The target was a pyridoxamine 5'-phosphate oxidase family protein from an Opitutaceae bacterium, and the binder was a small three-helix protein.

Target sequence: MNENQIEKLHGLLKDFSTVMLVTMDDGESHARPMAVAHVDENTDLWLFTSRDSAKVREIKADTRVQVLGQEGWANCVVLAGHAQVVDDRAKIRELWKPALKAWFPDGAEDQNIMLLYIKGERAEYWDSTGMNRFSYLYQTIKAVATGTTPKIREGDQHGTVTLAQPVRAAVDPSI

Starting binder, the first template: SPADLMKQLIALFIDRRDVLLENPALAKKKYKAFKKMYKKLLKKAKSKKEKKKVKDLMKAFEAIYAALKAEAKRRQ

Predicted complex (target, then binder):
């Protein structure tokens, strides 16, 4: 397991107040800036969206997405995964910010505010200099949380990383 | 931060672009609401650097709104 890479990815994602969300529409990609509501410790993302936006229909038809974050010259993240449209008033209240009243005058109860939940499956990121590229495979992390204990020490943390969920690896200090 | 909130509000405006293109009255209401929030966020900005970022974001939003208005007129 690369818990250090997850912590690094998490830290990079938390620095983005907005990201670009890439959706698929009949084999054509579309992208737009999105407001980041929250970044989970496992690097999944919560984005604010409007119920009446075109992307909500696109995601329901094809859940595959990419999220692109860039801050300045060096902090770059590409996250690939699946999106889910979420209409959960309790979660929206939890993530609510008063400035959003400019767009949603009824507050967290405004029926037009919704969330996108982005479950990351692959990620690439670049360090603060832009000269080093890091990738990590997420797919073994969640299965370890269910009590399965694969060996992380096999050293296959290079290249493009898949964040799928077969097994969450146990931490091994010798990695 | 005030600048991060401005960025998020701009993203949410862009998110509704297609709806706003077909409803200029709603777009104008959202523009006025944004301008009111900008004044509040500018007051909350504590440093000269942060105030400049907030002002630059307001200039960017003015350009986005102007472009939306022009496109809406072209479609009508």

All structures here were predicted, and each verdict on binding was derived from how the interface looked in those predictions, not from any measurement.

## Trial 1: Leu5, Leu9 and Phe13

Three mutations were made together in the binder's first helix: Leu5 to Ile, Leu9 to Tyr and Phe13 to Val. The variant was much less likely to bind, by the model, and the template was kept. In the template, Leu5 lay against the target's Ala99, Leu9 covered Ala99 and Trp103 and made a backbone hydrogen bond to Trp103, and Phe13 also met Trp103. The variant was not placed reliably, so no new contacts could be read. Three altered apolar shapes may have fitted this surface less well together, but the trial could not show which one mattered.

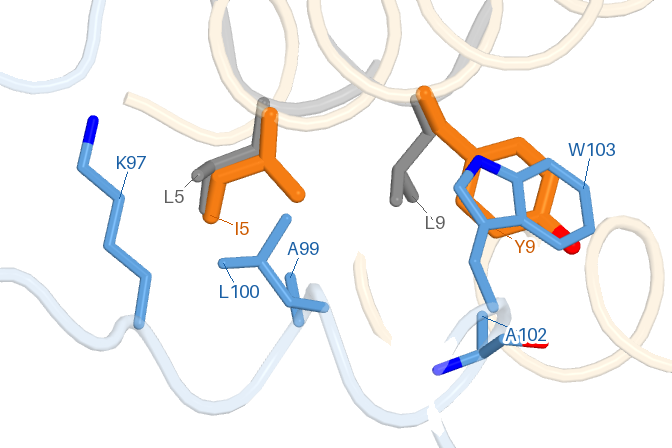
Leu9 to Tyr and Leu5 to Ile laid onto the earlier pose, with the old side chains in gray, the new ones in orange and target residues including Ala99 and Trp103 in blue. Throughout, dashed lines are the polar contacts of just the one model drawn; the discussion ignores those that don't recur across predictions.

## Trial 2: Asp15

A single mutation, Asp15 to Ser, was made in the first helix. It was predicted to be damaging, and the template stayed unchanged. Asp15 had formed a salt bridge with the target's Lys55, a hydrogen bond to Thr49 and another, from its side chain, to the backbone of Ser50. Ser15 kept only loose contact with Arg32, Pro33, Met34, Ser53 and Lys55. Elsewhere, the binder's Lys7 gained a salt bridge with the target's Glu71. The likely reason for the loss is that serine has no negative charge to pair with Lys55.

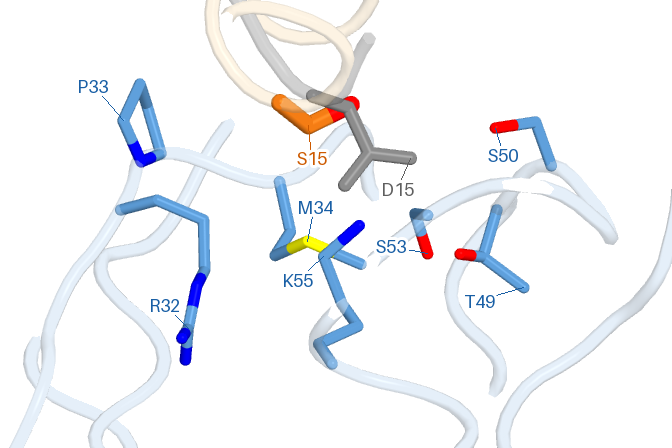
Asp15 to Ser beside target residues Thr49, Ser50 and Lys55.

## Trial 3: Gln8, Phe13 and Met37

Gln8 to Leu and Phe13 to Met in the first helix were combined with Met37 to Tyr in the second. The combination strongly underperformed the template in silico and was not carried forward. Gln8 had used its side chain to hydrogen-bond the backbone of the target's Ser17 and Val36, and had also bonded to Lys97. Phe13 had met Trp103, and Met37 had met Ala99. No dependable interface was predicted for the variant. Leucine cannot make glutamine's side-chain hydrogen bonds, which may have contributed, though the three effects were not separated.

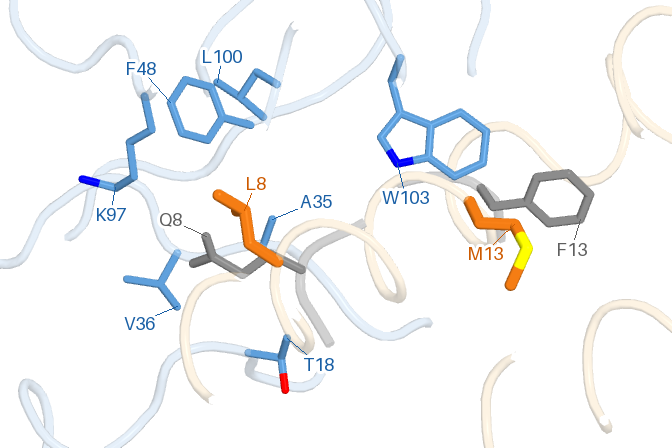
Gln8 to Leu and Phe13 to Met, with target residues Val36, Lys97 and Trp103 among those drawn.

## Trial 4: Ala11, Arg16 and Ala33

This variant carried Ala11 to Phe and Arg16 to Pro in the first helix, and Ala33 to Val in the second. A large predicted loss followed, so the template remained in place. Ala11 had sat against the target's Pro33 and Met34. Arg16 had formed a salt bridge with Asp52 and touched Ser50, while Ala33 had only grazed Ala102. The model gave no trustworthy arrangement for the replacements. Proline tends to disrupt a helix, which could account for much of the damage, but the other two mutations cannot be excluded.

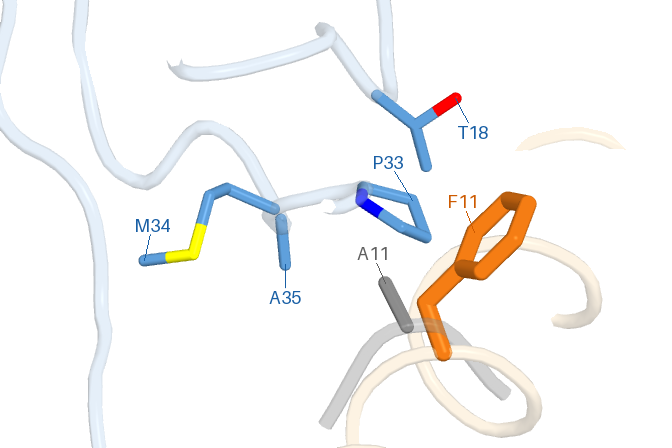
Ala11 to Phe beside target residues Pro33, Met34 and Ala35.

## Trial 5: Leu9, Lys30 and Phe34

Leu9 to Phe in the first helix was joined by Lys30 to Ala and Phe34 to His in the second. Together they were computed to be unfavorable, and the template was retained. All three positions had met the target's Trp103: Leu9 by packing and a backbone hydrogen bond, Lys30 by packing and a side-chain hydrogen bond to the Trp103 backbone, and Phe34 by packing alone. The new pose was too uncertain to interpret. Alanine lacks the long, charged side chain of lysine, one possible reason among three.

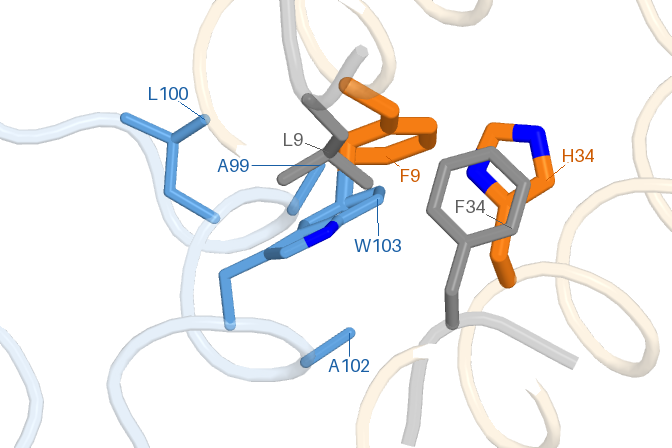
Leu9 to Phe and Phe34 to His around target residues Ala99, Ala102 and Trp103.

## Trial 6: Lys30

Lys30 to Val, in the second helix, was the only mutation. The variant was far less likely to bind, by the model, and the template did not change. As before, the template's Lys30 hydrogen-bonded the backbone of the target's Trp103 and lay along that residue. With valine, the predicted interface lost its certainty. Valine is short and uncharged and cannot supply the side-chain hydrogen bond, which probably explains the loss. Here, no other mutation complicated the result.

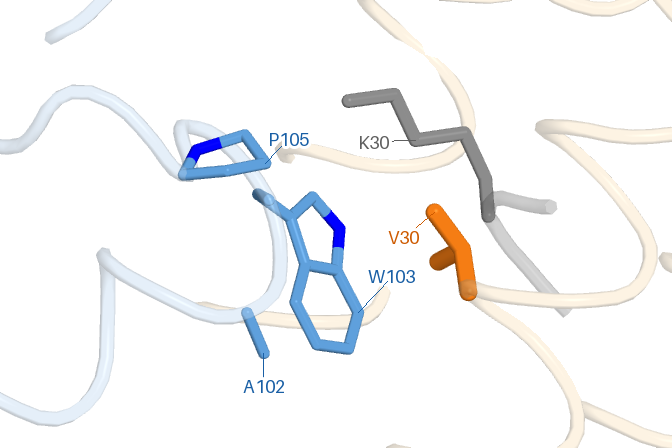
Lys30 to Val beside target residues Ala102, Trp103 and Pro105.

## Trial 7: Leu5, Leu9 and Arg16

Three first-helix mutations were combined: Leu5 to Ile, Leu9 to Lys and Arg16 to Ser. The set was predicted to be severely damaging, and the template was left as it was. Leu5 and Leu9 had covered the target's Ala99, with Leu9 also on Trp103, and Arg16 had paired with Asp52. None of the new side chains could be positioned with confidence. Serine removes the positive charge that faced Asp52, a plausible contribution that this trial did not isolate.

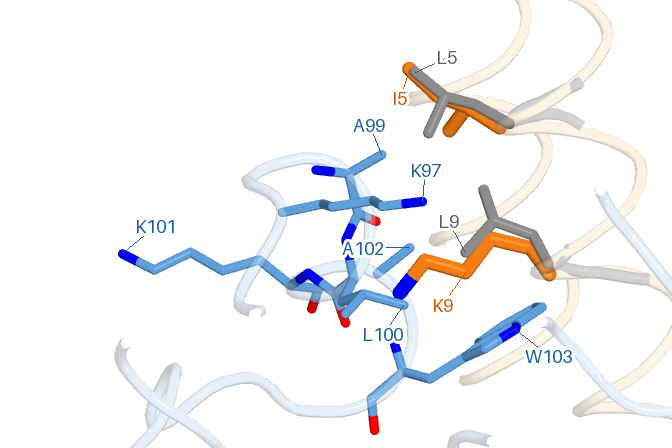
Leu9 to Lys and Leu5 to Ile laid onto the earlier pose, near target residues Lys97, Ala99 and Trp103.

## Trial 8: Phe61

Phe61 to Leu was made alone in the third helix. It underperformed the template in silico, which therefore stood. Phe61 had made only slight contact with the target's Trp103, and the variant's interface was not predicted firmly enough to show what replaced it. So faint a contact does not explain the loss.

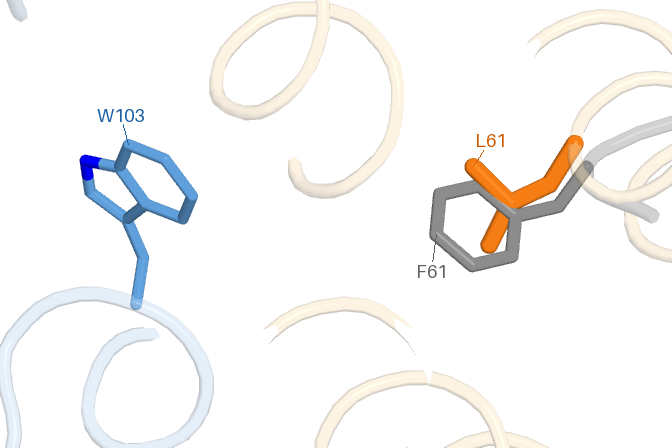
Phe61 to Leu beside the target's Trp103.

## Trial 9: Asp15, Arg16 and Lys30

Asp15 to Asn and Arg16 to Tyr in the first helix were combined with Lys30 to Gln in the second. A large loss was predicted, and the template was again kept. Asp15 had paired with the target's Lys55 and Arg16 with Asp52, while Lys30 had hydrogen-bonded the Trp103 backbone. No settled pose emerged for the variant. All three mutations removed a charge, which may be why the interface failed in the model, although their separate shares are unknown.

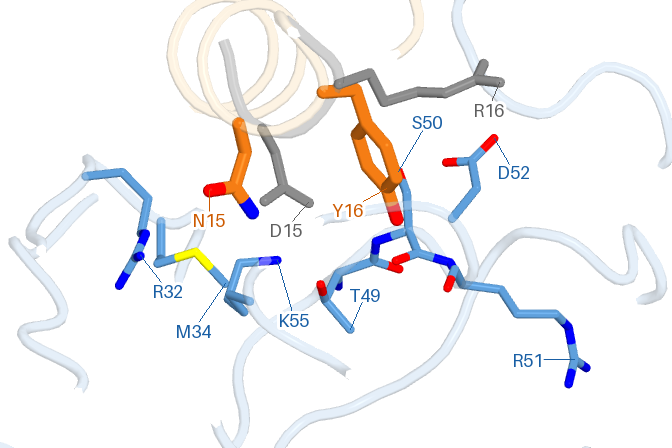
Arg16 to Tyr and Asp15 to Asn laid onto the earlier pose, near target residues Ser50, Asp52 and Lys55.

## Trial 10: Ala11, Leu12 and Ile14

Ala11 to Phe, Leu12 to Gln and Ile14 to Thr were introduced together in the first helix. By the model, this variant was much less likely to bind, and the template was unchanged. Ala11 had touched the target's Pro33 and Met34, Ile14 had touched Pro33, and Leu12 had met Ala35, Phe48, Trp103 and Phe104. The prediction offered no clear view of the new contacts. Glutamine and threonine are more polar than the residues they replaced and may have suited these apolar surroundings less well, but the bulk of Phe11 is an equally open explanation.

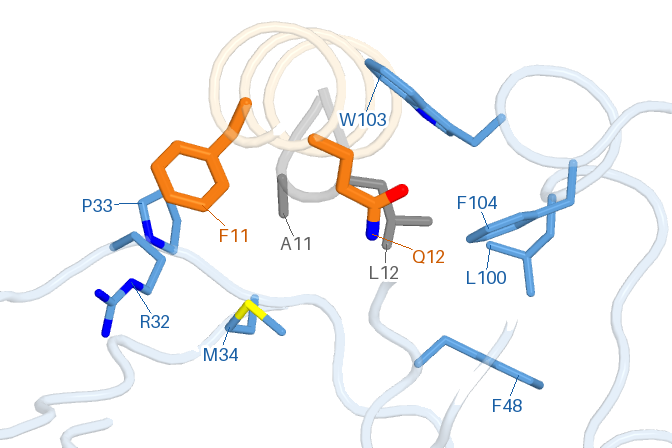
Leu12 to Gln and Ala11 to Phe, with target residues Met34, Phe48 and Trp103 among those drawn.

## Trial 11: Leu9, Phe13 and Met37

Leu9 to Ser and Phe13 to Leu in the first helix accompanied Met37 to Leu in the second. The result was a predicted loss, and the template was preserved. Ser9 still met the target's Trp103 but gave up Ala99 and the backbone hydrogen bond. Leu13 stayed on Trp103, whereas Leu37 lost Met37's contact with Ala99. Elsewhere, Leu12 left Phe48, Asp15 lost its hydrogen bond to Thr49 and Phe34 left Trp103, while Lys7 paired with Glu71 and Phe61 reached Trp103. Serine offers less apolar surface than leucine, a likely but unisolated cause.

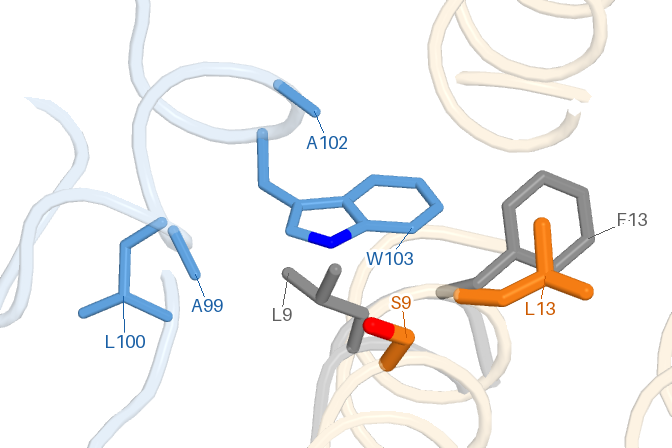
Leu9 to Ser and Phe13 to Leu around target residues Ala99 and Trp103.

## Trial 12: Arg16

Arg16 to Val was tested alone in the first helix. It was computed to be highly unfavorable, and the template was maintained. Arg16 had formed a salt bridge with the target's Asp52 and rested on Ser50. After the mutation, the model could not settle on an interface. Valine has no positive charge with which to answer Asp52, the probable reason for the loss.

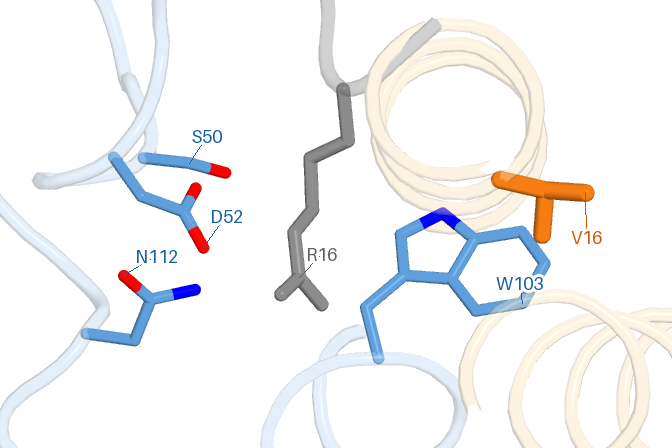
Arg16 to Val laid onto the earlier pose, near target residues Ser50 and Asp52.

## Trial 13: Lys30

Lys30 to Arg was made alone in the second helix. It outperformed the template in silico and became the new template. Lys30 had hydrogen-bonded the backbone of the target's Trp103; Arg30 instead bonded to the backbone of Ala102, stayed on Trp103 and added contact with Pro105. Phe61 also came to rest on Trp103. Arginine keeps the positive charge on a larger end group, which may have allowed the broader contact.

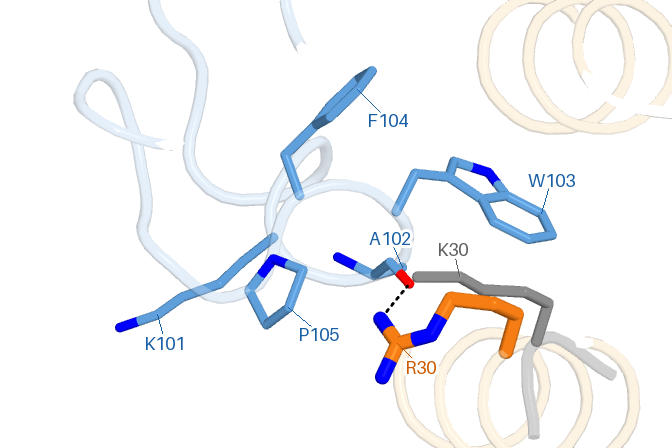
Lys30 to Arg beside target residues Ala102, Trp103 and Pro105.

## Trial 14: Val19

Val19 to Arg, near the end of the first helix, was added alone to the template containing Arg30. It was predicted to be damaging, so that template was kept. Val19 had packed against the target's Asp52, but Arg19 scarcely met it, despite the opposite charges. Asp15 gained a hydrogen bond to Ser50. The weakened contact at Asp52 fits the loss, though it may not be the whole cause.

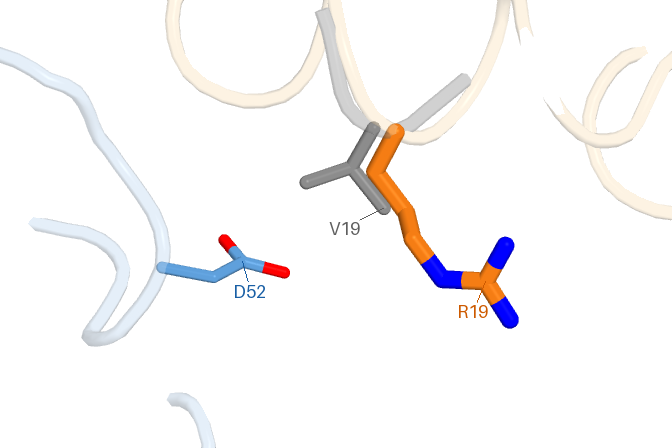
Val19 to Arg beside the target's Asp52.

## Trial 15: Leu5, Arg30 and Phe34

Leu5 to Asp in the first helix was combined with Arg30 to Lys and Phe34 to Met in the second. The combination was more likely to bind, by the model, and replaced the template. Asp5 gained a salt bridge with the target's Lys97 and still touched Ala99. Lys30 returned to the Trp103 backbone, and Met34 kept Phe34's contact with Trp103. Asp4 gained a hydrogen bond to Ser17, and Leu9 and Met37 both reached Ala102, though Leu9 left Leu100. The new charge pair at Lys97 may have helped, but the gain belongs to the set.

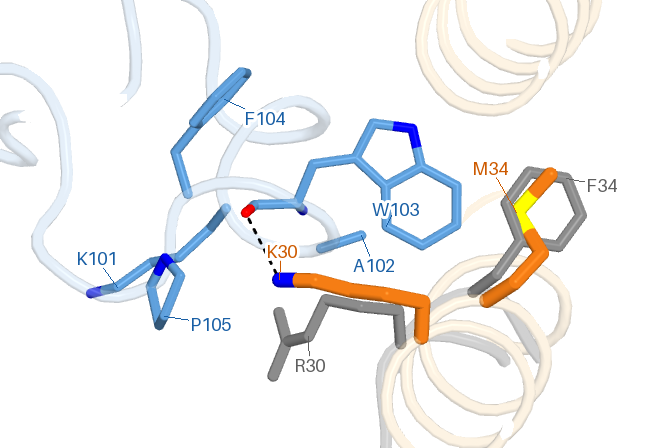
Arg30 to Lys and Phe34 to Met around target residues Ala102, Trp103 and Pro105.

## Trial 16: Leu12, Lys30 and Ile64

Leu12 to Ile in the first helix, Lys30 to Arg in the second and Ile64 to Arg in the third were made together. They were predicted to be advantageous, and the variant became the template. Ile12 kept the target's Trp103 but lost Ala35 and Phe48. Arg30 again bonded to the Ala102 backbone and met Trp103 and Pro105. Arg16 and Leu20 gained contact with Trp103, while Asp4 lost its hydrogen bond to Ser17, Asp15 lost the one to Thr49 and Phe61 left Trp103. Residue 64 had no steady target contact before or after. Arg30's wider reach may have contributed, as the same mutation had been favorable alone in an earlier template.

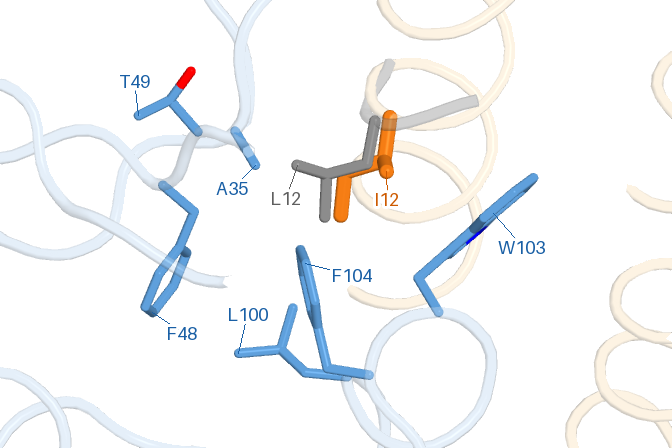
Leu12 to Ile, with target residues Ala35, Phe48 and Trp103 among those drawn.

## The best design and what the target favored

The variant from Trial 16 was the best overall, with a large predicted gain over the starting binder. It carried Asp5, Ile12, Arg30, Met34 and Arg64.

Final binder sequence: SPADDMKQLIAIFIDRRDVLLENPALAKKRYKAMKKMYKKLLKKAKSKKEKKKVKDLMKAFEARYAALKAEAKRRQ

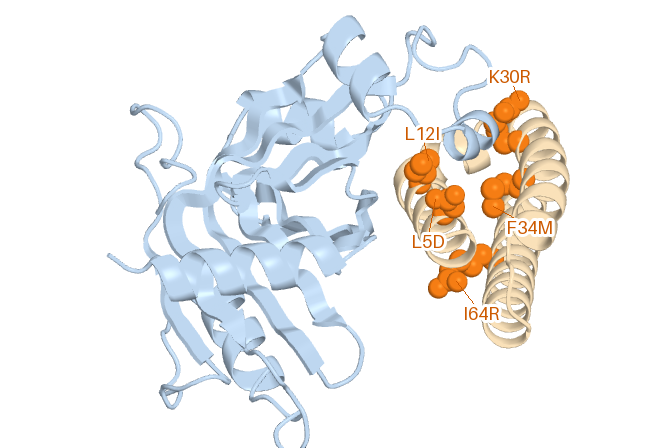
The whole final complex, with the target in pale blue, the binder in pale orange and the side chains that differ from the start as orange spheres.

The predictions favored a binder that surrounded the target's Trp103 with apolar side chains and framed that patch with matched charges. Position 30 was the clearest case: a long, positively charged residue was favored, arginine over lysine when tested alone, while valine was strongly disfavored. Arg16, facing Asp52, and Asp15, facing Lys55, were also supported by single mutations that removed their charges and were predicted to weaken binding. A positive charge near Asp52 was not enough by itself, however, since Val19 was preferred to arginine.

Other preferences were less certain because mutations came together. Leu9 was favored on Ala99 and Trp103, as all four of its replacements appeared in losing sets. Apolar residues were favored at positions 12 and 34, where isoleucine and methionine appeared in improved sets. Gln8, Phe13 and Met37 were best left unchanged on present evidence, as was the small Ala11 beside Pro33 and Met34. Asp5 looked promising opposite Lys97. Phe61 was preferred to leucine, for reasons the contacts did not reveal. The predictions therefore advised against removing the charges at positions 15, 16 and 30, and urged caution in altering the apolar residues around Trp103.